The target is a ferric uptake regulator family protein from Dyadobacter, possibly a single domain of it. Its site is a largely nonpolar helical surface bordered by loops and by polar and positively charged side chains.

Target sequence: MTLSDRLIRYCNQNNIRYAGKRIVVALHLDQRNQYTDGDTLWRSLRTSGVKISPATVYDALNWLESAGFAERKLVDGRKNMFRVKSFVPAK

The starting 67-residue minibinder meets it with two helices: SKKERAIRGEVREHREIMEALTALYMSWIRGAAEAGSPEAVRGLAEALILVARAFTRAFIRAVEKIL

Computed backbone of the complex, before any changes:
Amino acid sequence: MTLSDRLIRYCNQNNIRYAGKRIVVALHLDQRNQYTDGDTLWRSLRTSGVKISPATVYDALNWLESAGFAERKLVDGRKNMFRVKSFVPAK
Amino acid sequence: SKKERAIRGEVREHREIMEALTALYMSWIRGAAEAGSPEAVRGLAEALILVARAFTRAFIRAVEKIL
């Protein structure tokens, strides 16, 4: 099951319309398939032509972590890096 | 009216989300085309269709709740 399928199902099950640009952030982070800091992700989204604020990117990353779709690690004692978690189907 | 303002807000938000999705997927599709992968181009296009449909259904539900 792809991240897109999982996010769509999560939103449908929870009536989450407010996750719109959050899903765009998630999809881009997943495509990168590596730990990425919020500023780098934001700049990459802007280069792709996505209109999004840095604040919205950080909100999306925090939401993805709290909802269980992304993992965070602290690099060099001060830079939060994020990566989409490897999907393991639950029973 | 209050309903009219709420619906205009939903339309604006949905338009912004669709613009963002399109920009992102078109960037990826361009990359796949430059890499010479028609399979990746097709797969990305199909993924965009599915995601856009899900957001459009959510938008319709939000409008229906206002009406």
């Amino acid at each position: 099951m792809t991240l897109s399928d999982r996010l769509i199902r999560y939103c449908n099950q929870n009536n989450i319309r407010y996750a719109g640009k959050r899903i765009v952030v998630a999809l881009h982070l997943d495509q990168r398939n590596q730990y990425t800091d919020g500023d780098t992700l934001w700049r990459s989204l802007r280069t792709s032509g996505v209109k999004i604020s840095p604040a919205t990117v950080y909100d999306a990353l925090n939401w993805l972590e709290s909802a269980g779709f992304a993992e965070r690690k602290l690099v060099d004692g001060r830079k939060n890096m994020f990566r989409v978690k490897s999907f393991v189907p639950a029973k | 009216s209050k309903k009219e303002r709420a619906i205009r807000g939903e339309v604006r938000e949905h338009r912004e989300i669709m613009e963002a999705l399109t920009a992102l997927y078109m960037s990826w599709i361009r990359g796949a085309a430059e890499a010479g992968s028609p399979e990746a181009v097709r797969g990305l296009a199909e993924a965009l269709i599915l995601v856009a449909r899900a957001f459009t259904r959510a938008f319709i539900r939000a409008v229906e709740k206002i009406l």

Nothing here was measured: structures and binding effects alike are computed predictions. Each step makes swaps in the baseline, the best binder so far.

## Step 1

Binder Trp28 lies against the target's Leu27, His28 and Gln31, and Phe55 against its Gly20 and Ile23. What happens if we change Trp28 to Asn and Phe55 to Ser?

Computed binding goes down. Asn28 hydrogen-bonds to Gln31, while Ser55 finds no lasting partner. Lost aromatic surface probably matters, at either position or both.

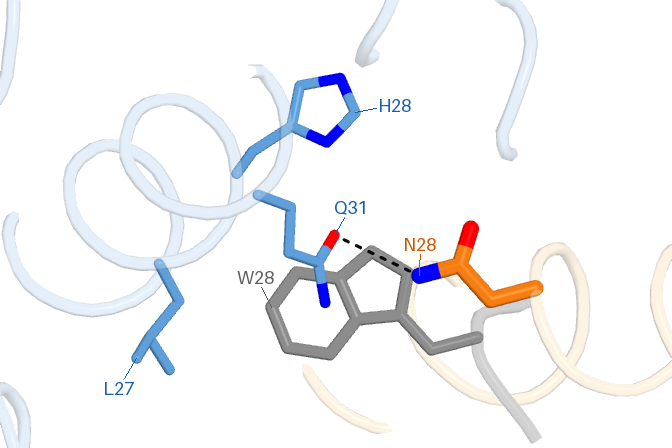
Trp28 (gray) to Asn (orange), with target Leu27, His28 and Gln31 in blue. Each close-up shows one of several predicted models, with close polar atoms joined by dashes; only those that persist from model to model count as bonds in the text.

## Step 2

Binder Ala20 touches the target's Val24, and Ala23 its Gly49 and Val50. How do Ala20 to Ile and Ala23 to Leu fare?

The pair is predicted to be severely damaging, and the binder cannot be placed reliably. One of these branched side chains may crowd the interface.

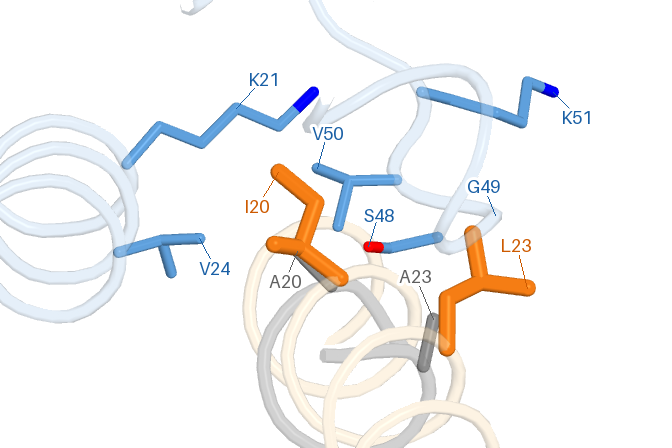
Ala20 to Ile and Ala23 to Leu, overlaid on the earlier pose near target Val24, Gly49 and Val50.

## Step 3

Binder Ser27 rests on the target's Ser48, and Ala62 grazes its Arg17. What about Ser27 to Ala with Ala62 to Gly?

Computed binding hardly moves, so the baseline stays. Ala27 still meets Ser48, suggesting the binder's hydroxyl is dispensable; Gly62 makes no stable contact.

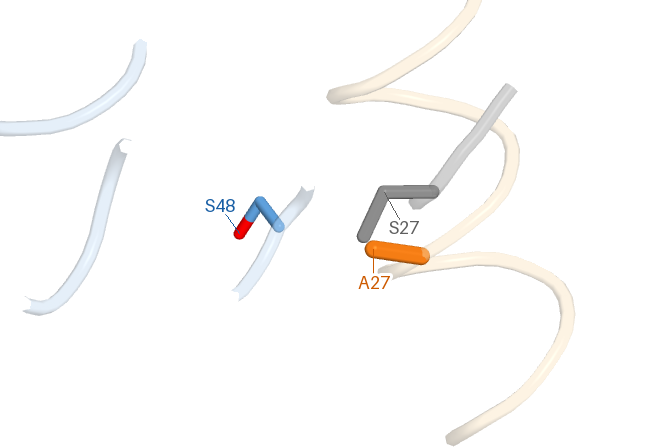
Ser27 to Ala beside target Ser48.

## Step 4

Binder Ala20 and Leu24 share the target's Val24, and Leu24 also reaches its His28. What follows from Ala20 to Met and Leu24 to Tyr?

The modelled interaction gets much weaker, leaving no dependable arrangement. Tyrosine may be too bulky here, though neither swap is isolated.

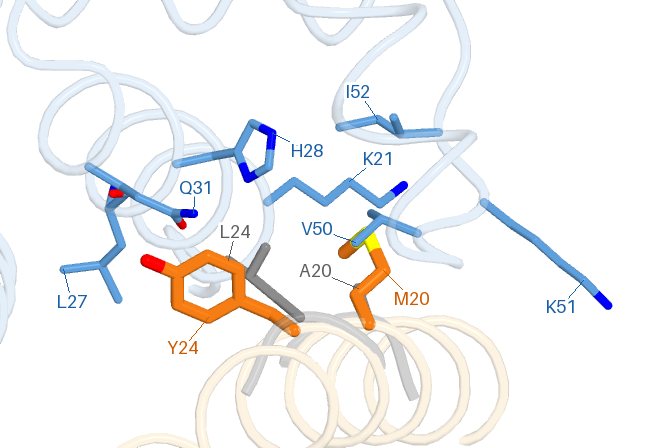
Leu24 to Tyr and Ala20 to Met near target Lys21, His28 and Val50.

## Step 5

Binder Glu13 forms a salt bridge with the target's Arg17, while Glu16 skims its Lys21. Where do Glu13 to Phe and Glu16 to Tyr leave us?

Far behind in the prediction, with the binder's placement uncertain. Neutral rings plausibly suit this positive patch less well than carboxylates.

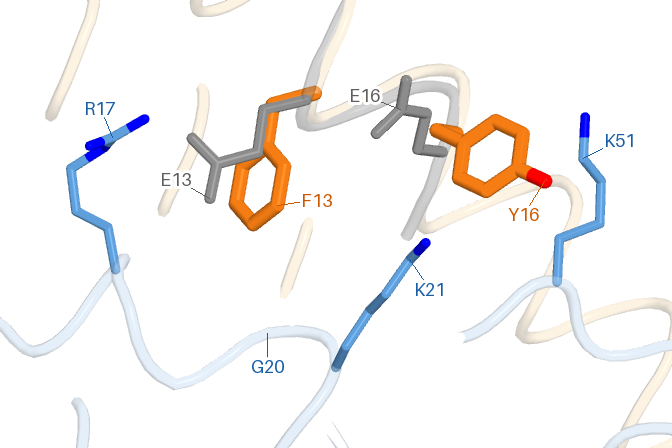
Glu13 to Phe and Glu16 to Tyr, overlaid on the earlier pose near target Arg17 and Lys21.

## Step 6

Binder Glu10 also pairs with the target's Arg17, and Ile17 covers its Gly20. What do Glu10 to Trp and Ile17 to Leu do?

Computed binding drops steeply, and no trustworthy complex emerges. The cause could be the lost charge, altered branching over Gly20, or both.

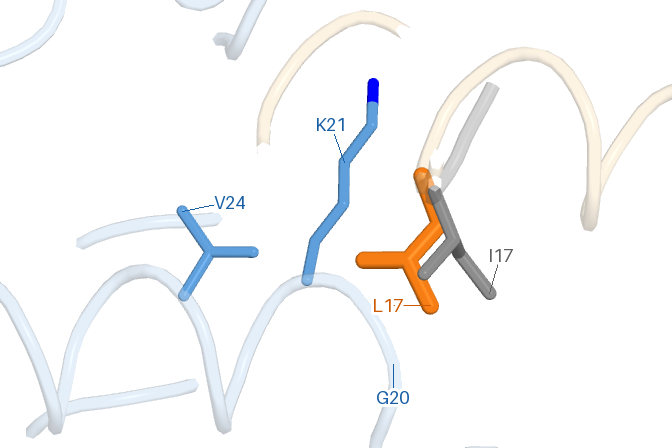
Ile17 to Leu, overlaid on the earlier pose near target Gly20, Lys21 and Val24.

## Step 7

Return to the binder ring against target Leu27, His28 and Gln31. What if the only swap is Trp28 to Lys?

The modelled interaction gets weaker. Lys28 hydrogen-bonds to His28 and Gln31 and leans on the latter, but a flexible chain apparently cannot replace a broad ring.

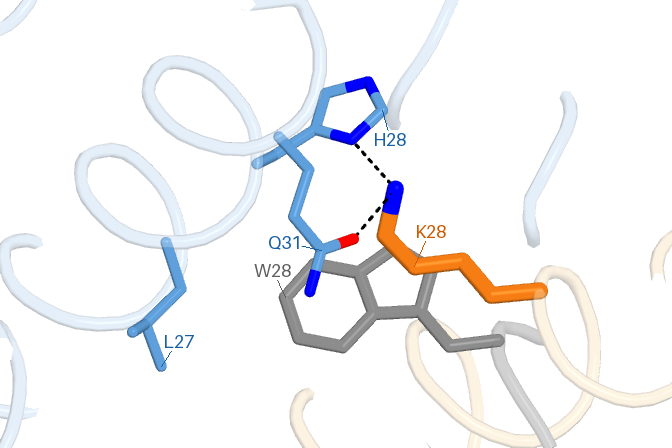
Trp28 to Lys beside target Leu27, His28 and Gln31.

## Step 8

With those same target neighbors, how does the uncharged swap Trp28 to Gln compare?

It comes out behind the baseline in the prediction. Gln28 hydrogen-bonds to target Gln31, and binder Glu16 gains a salt bridge to target Lys21. These seemingly fail to repay the lost packing.

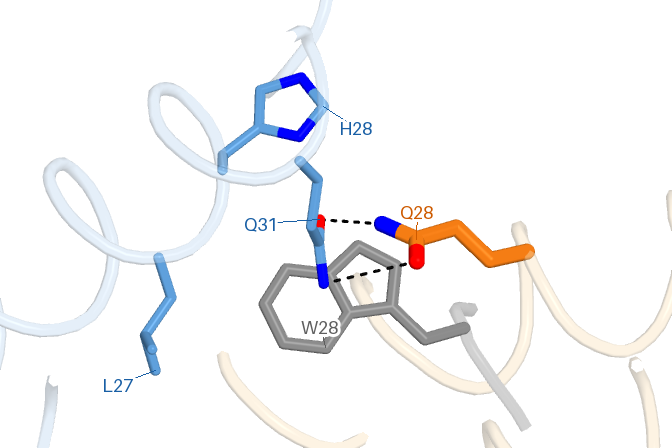
Trp28 to Gln beside target Leu27, His28 and Gln31.

## Step 9

Binder Glu16 brushes the target's Lys21, and Ala23 sits against its Gly49 and Val50. What would you expect from Glu16 to Gln and Ala23 to Gly?

Computed binding goes down sharply. Gln16 still brushes Lys21, but Gly23 loses the loop and only grazes target Ser48. Glycine removes a methyl group and may loosen the helix; the missing charge could also contribute.

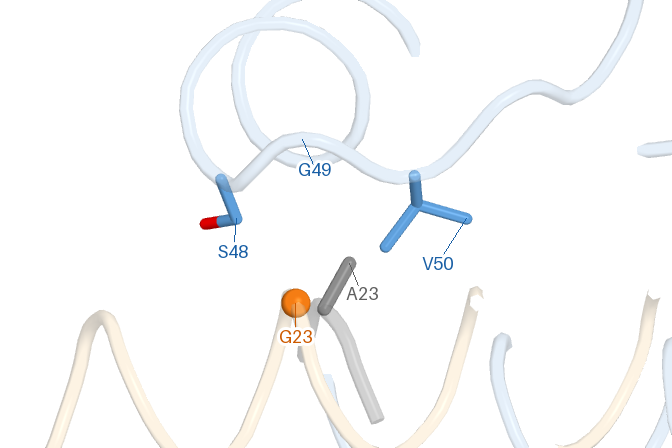
Ala23 to Gly near target Ser48, Gly49 and Val50.

## Step 10

The binder's tryptophan still meets target Leu27, His28 and Gln31. What does Trp28 to Tyr bring?

The swap is predicted to be advantageous and enters the baseline. Tyr28 lies against His28 and Gln31 and hydrogen-bonds to His28, while binder Leu24 gains target Val50. Tyrosine probably suits this polar edge by combining a ring with a hydroxyl.

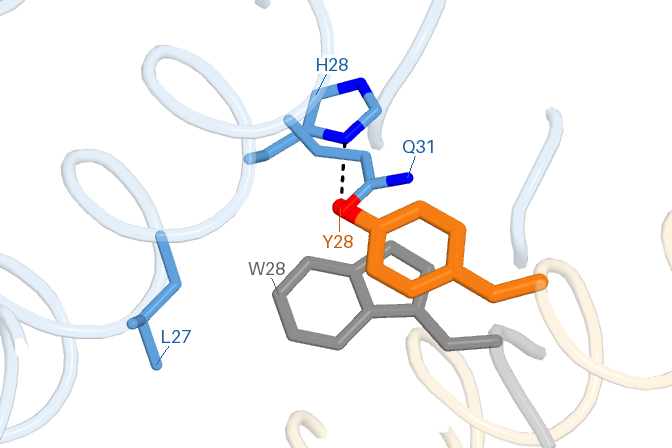
Trp28 to Tyr beside target Leu27, His28 and Gln31.

## Step 11

Binder Ala20 touches the target's Val24, and Phe55 now meets its Tyr18, Gly20 and Ile23. How does Ala20 to Met work alongside Phe55 to Leu?

The modelled interaction gets stronger, and both swaps carry forward. Met20 reaches target Lys21, Val24, Val50 and Ile52, while Leu55 keeps only Ile23. Binder Glu16 pairs with Lys21 and Val51 gains target Ser4, though binder Leu21 leaves Val24.

Flexible methionine plausibly fills the space between the target's helix and loop. That also makes Tyr24 the likelier culprit in step 4.

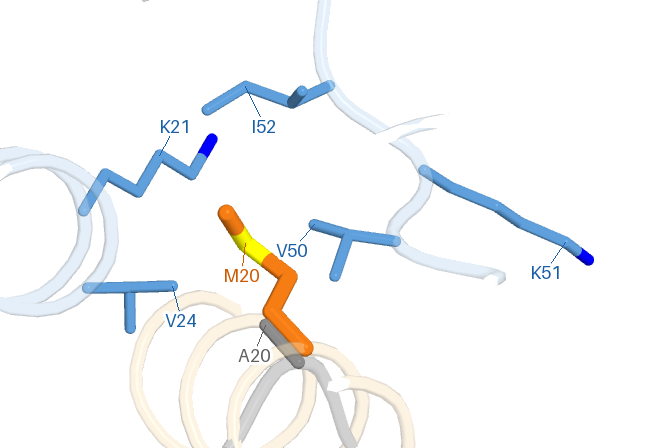
Ala20 to Met among target Lys21, Val24, Val50 and Ile52.

## Step 12

Binder Ile17 covers the target's Gly20, and Phe59 just reaches its Tyr18. What comes of Ile17 to Tyr and Phe59 to Trp?

Computed binding goes down. Tyr17 spreads over target Tyr18, Gly20 and Lys21, Trp59 remains marginal, and binder Ala23 loses target Val50. The added bulk may shift the binder against the loop.

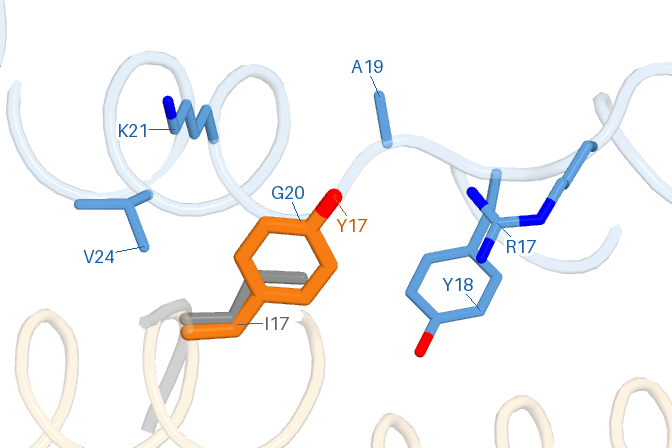
Ile17 to Tyr near target Tyr18, Gly20 and Lys21.

## Step 13

Binder Leu48 has no regular target partner, whereas Val51 touches the target's Ser4 and Leu27. How do Leu48 to Tyr and Val51 to Asn compare with the baseline?

They come out ahead in the prediction, and both are kept. Asn51 hydrogen-bonds to Ser4 while retaining Leu27, and binder Leu50 gains target Thr2. The new bond is a plausible cause, though Tyr48, still without a partner, could act indirectly.

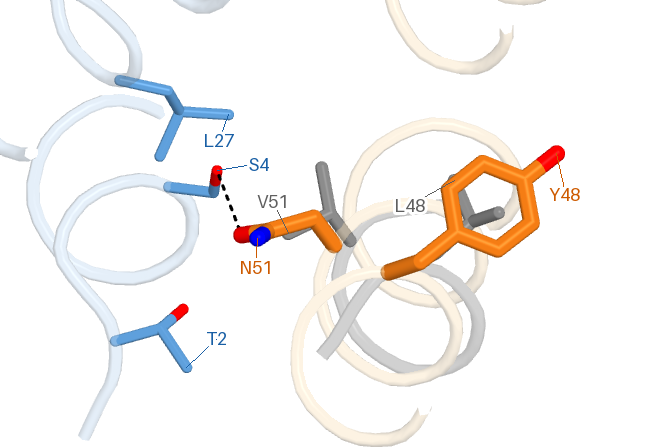
Val51 to Asn and Leu48 to Tyr, with target Thr2, Ser4 and Leu27.

## Step 14

Binder Asn51 engages the target's Ser4 and Leu27, and Leu55 its Ile23. What happens with Asn51 to Asp and Leu55 to Phe?

The pair is predicted to be tolerated, with no real change, and the baseline stands. Asp51 preserves the bond and packing, while Phe55 adds target Tyr18 and Val24. Both positions seem to allow some latitude.

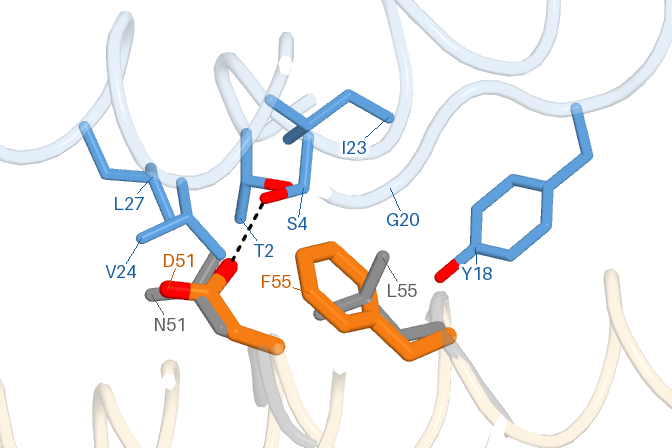
Asn51 to Asp and Leu55 to Phe near target Ser4, Tyr18, Ile23 and Leu27.

## Step 15

Binder His14 makes only glancing contact with target Tyr18. What does His14 to Val do?

The modelled interaction gets far weaker, with no reliable docking. So light a contact does not explain this, although valine's low preference for helices might contribute.

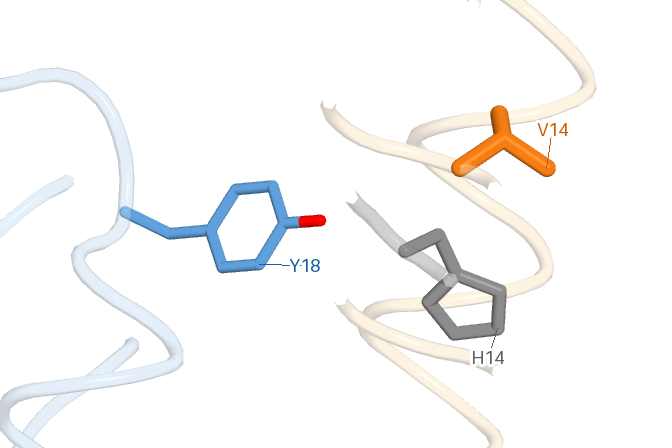
His14 to Val, overlaid on the earlier pose beside target Tyr18.

## Step 16

Binder Tyr28 holds the target's His28 and Gln31, and Ala62 now rests on its Tyr18. What if we combine Tyr28 to Ser with Ala62 to Tyr?

The combination is predicted to be damaging. Tyr62 hydrogen-bonds to the backbone of target Ile16 and Arg17 and lies along Arg17 and Tyr18. However, Ser28 scarcely reaches Gln31, and binder Leu24 loses target Val50. Losing the ring at 28 probably outweighs the gains.

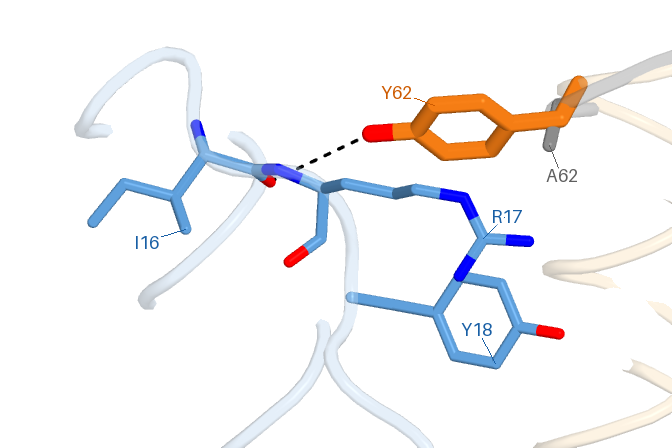
Ala62 to Tyr near target Ile16, Arg17 and Tyr18.

## Step 17

The binder's isoleucine still covers target Gly20. How does Ile17 to Thr fare?

Computed binding stays about level, and the baseline is retained. Thr17 keeps Gly20, perhaps because it branches like isoleucine. Binder Phe59 gains a backbone hydrogen bond with target Tyr18, while binder Glu13 loses its bridge to target Arg17.

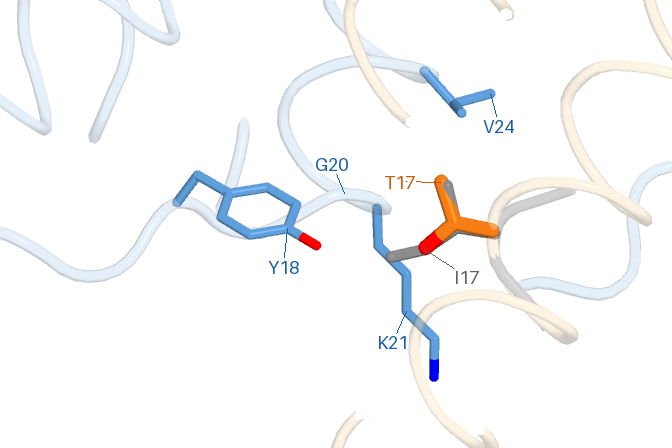
Ile17 to Thr near target Tyr18, Gly20 and Lys21.

## Step 18

Binder Phe59 lightly brushes target Tyr18. What does Phe59 to Trp do alone?

It comes out far behind in the prediction, with no settled placement. The contacts explain neither this nor the milder loss alongside Tyr17 in step 12.

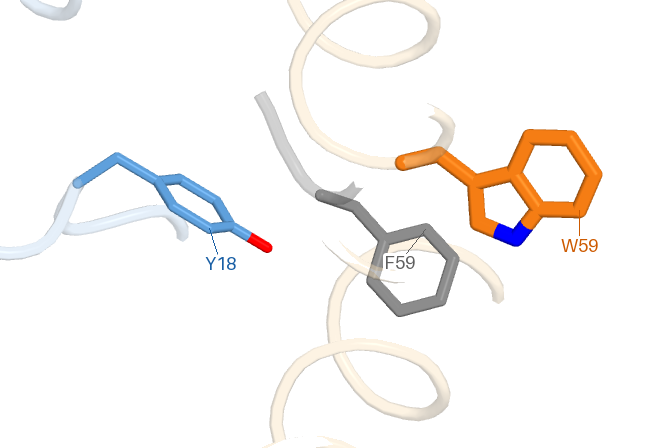
Phe59 to Trp, overlaid on the earlier pose beside target Tyr18.

## What the target wants

The best design comes from step 13. It carries Met20, Tyr28, Tyr48, Asn51 and Leu55, and its confidently modelled interface comes with predicted binding far above the start.

Its sequence is: SKKERAIRGEVREHREIMEMLTALYMSYIRGAAEAGSPEAVRGLAEAYILNARALTRAFIRAVEKIL

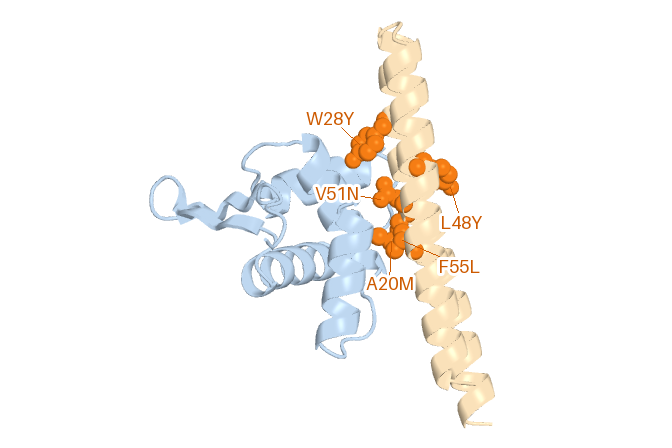
The final complex, with the target pale blue, the binder pale orange and side chains changed from the start as orange spheres.

On the binder's first helix, the predictions favor glutamates at 10, 13 and 16 facing target Arg17 and Lys21, and isoleucine or threonine at 17 over target Gly20. They favor methionine at 20 between the target's helix and loop, alanine at 23, leucine at 24, and a ring at 28, preferably tyrosine, beside target His28. On the second helix, they favor a small hydrogen-bonding side chain at 51 for target Ser4 and a hydrophobic one at 55 for target Ile23.

They disfavor nonaromatic polar residues at binder position 28, valine at 14 and tryptophan at 59. Paired swaps also caution, less firmly, against rings replacing the glutamates, tyrosine at 24, and either enlarging or shrinking Ala23.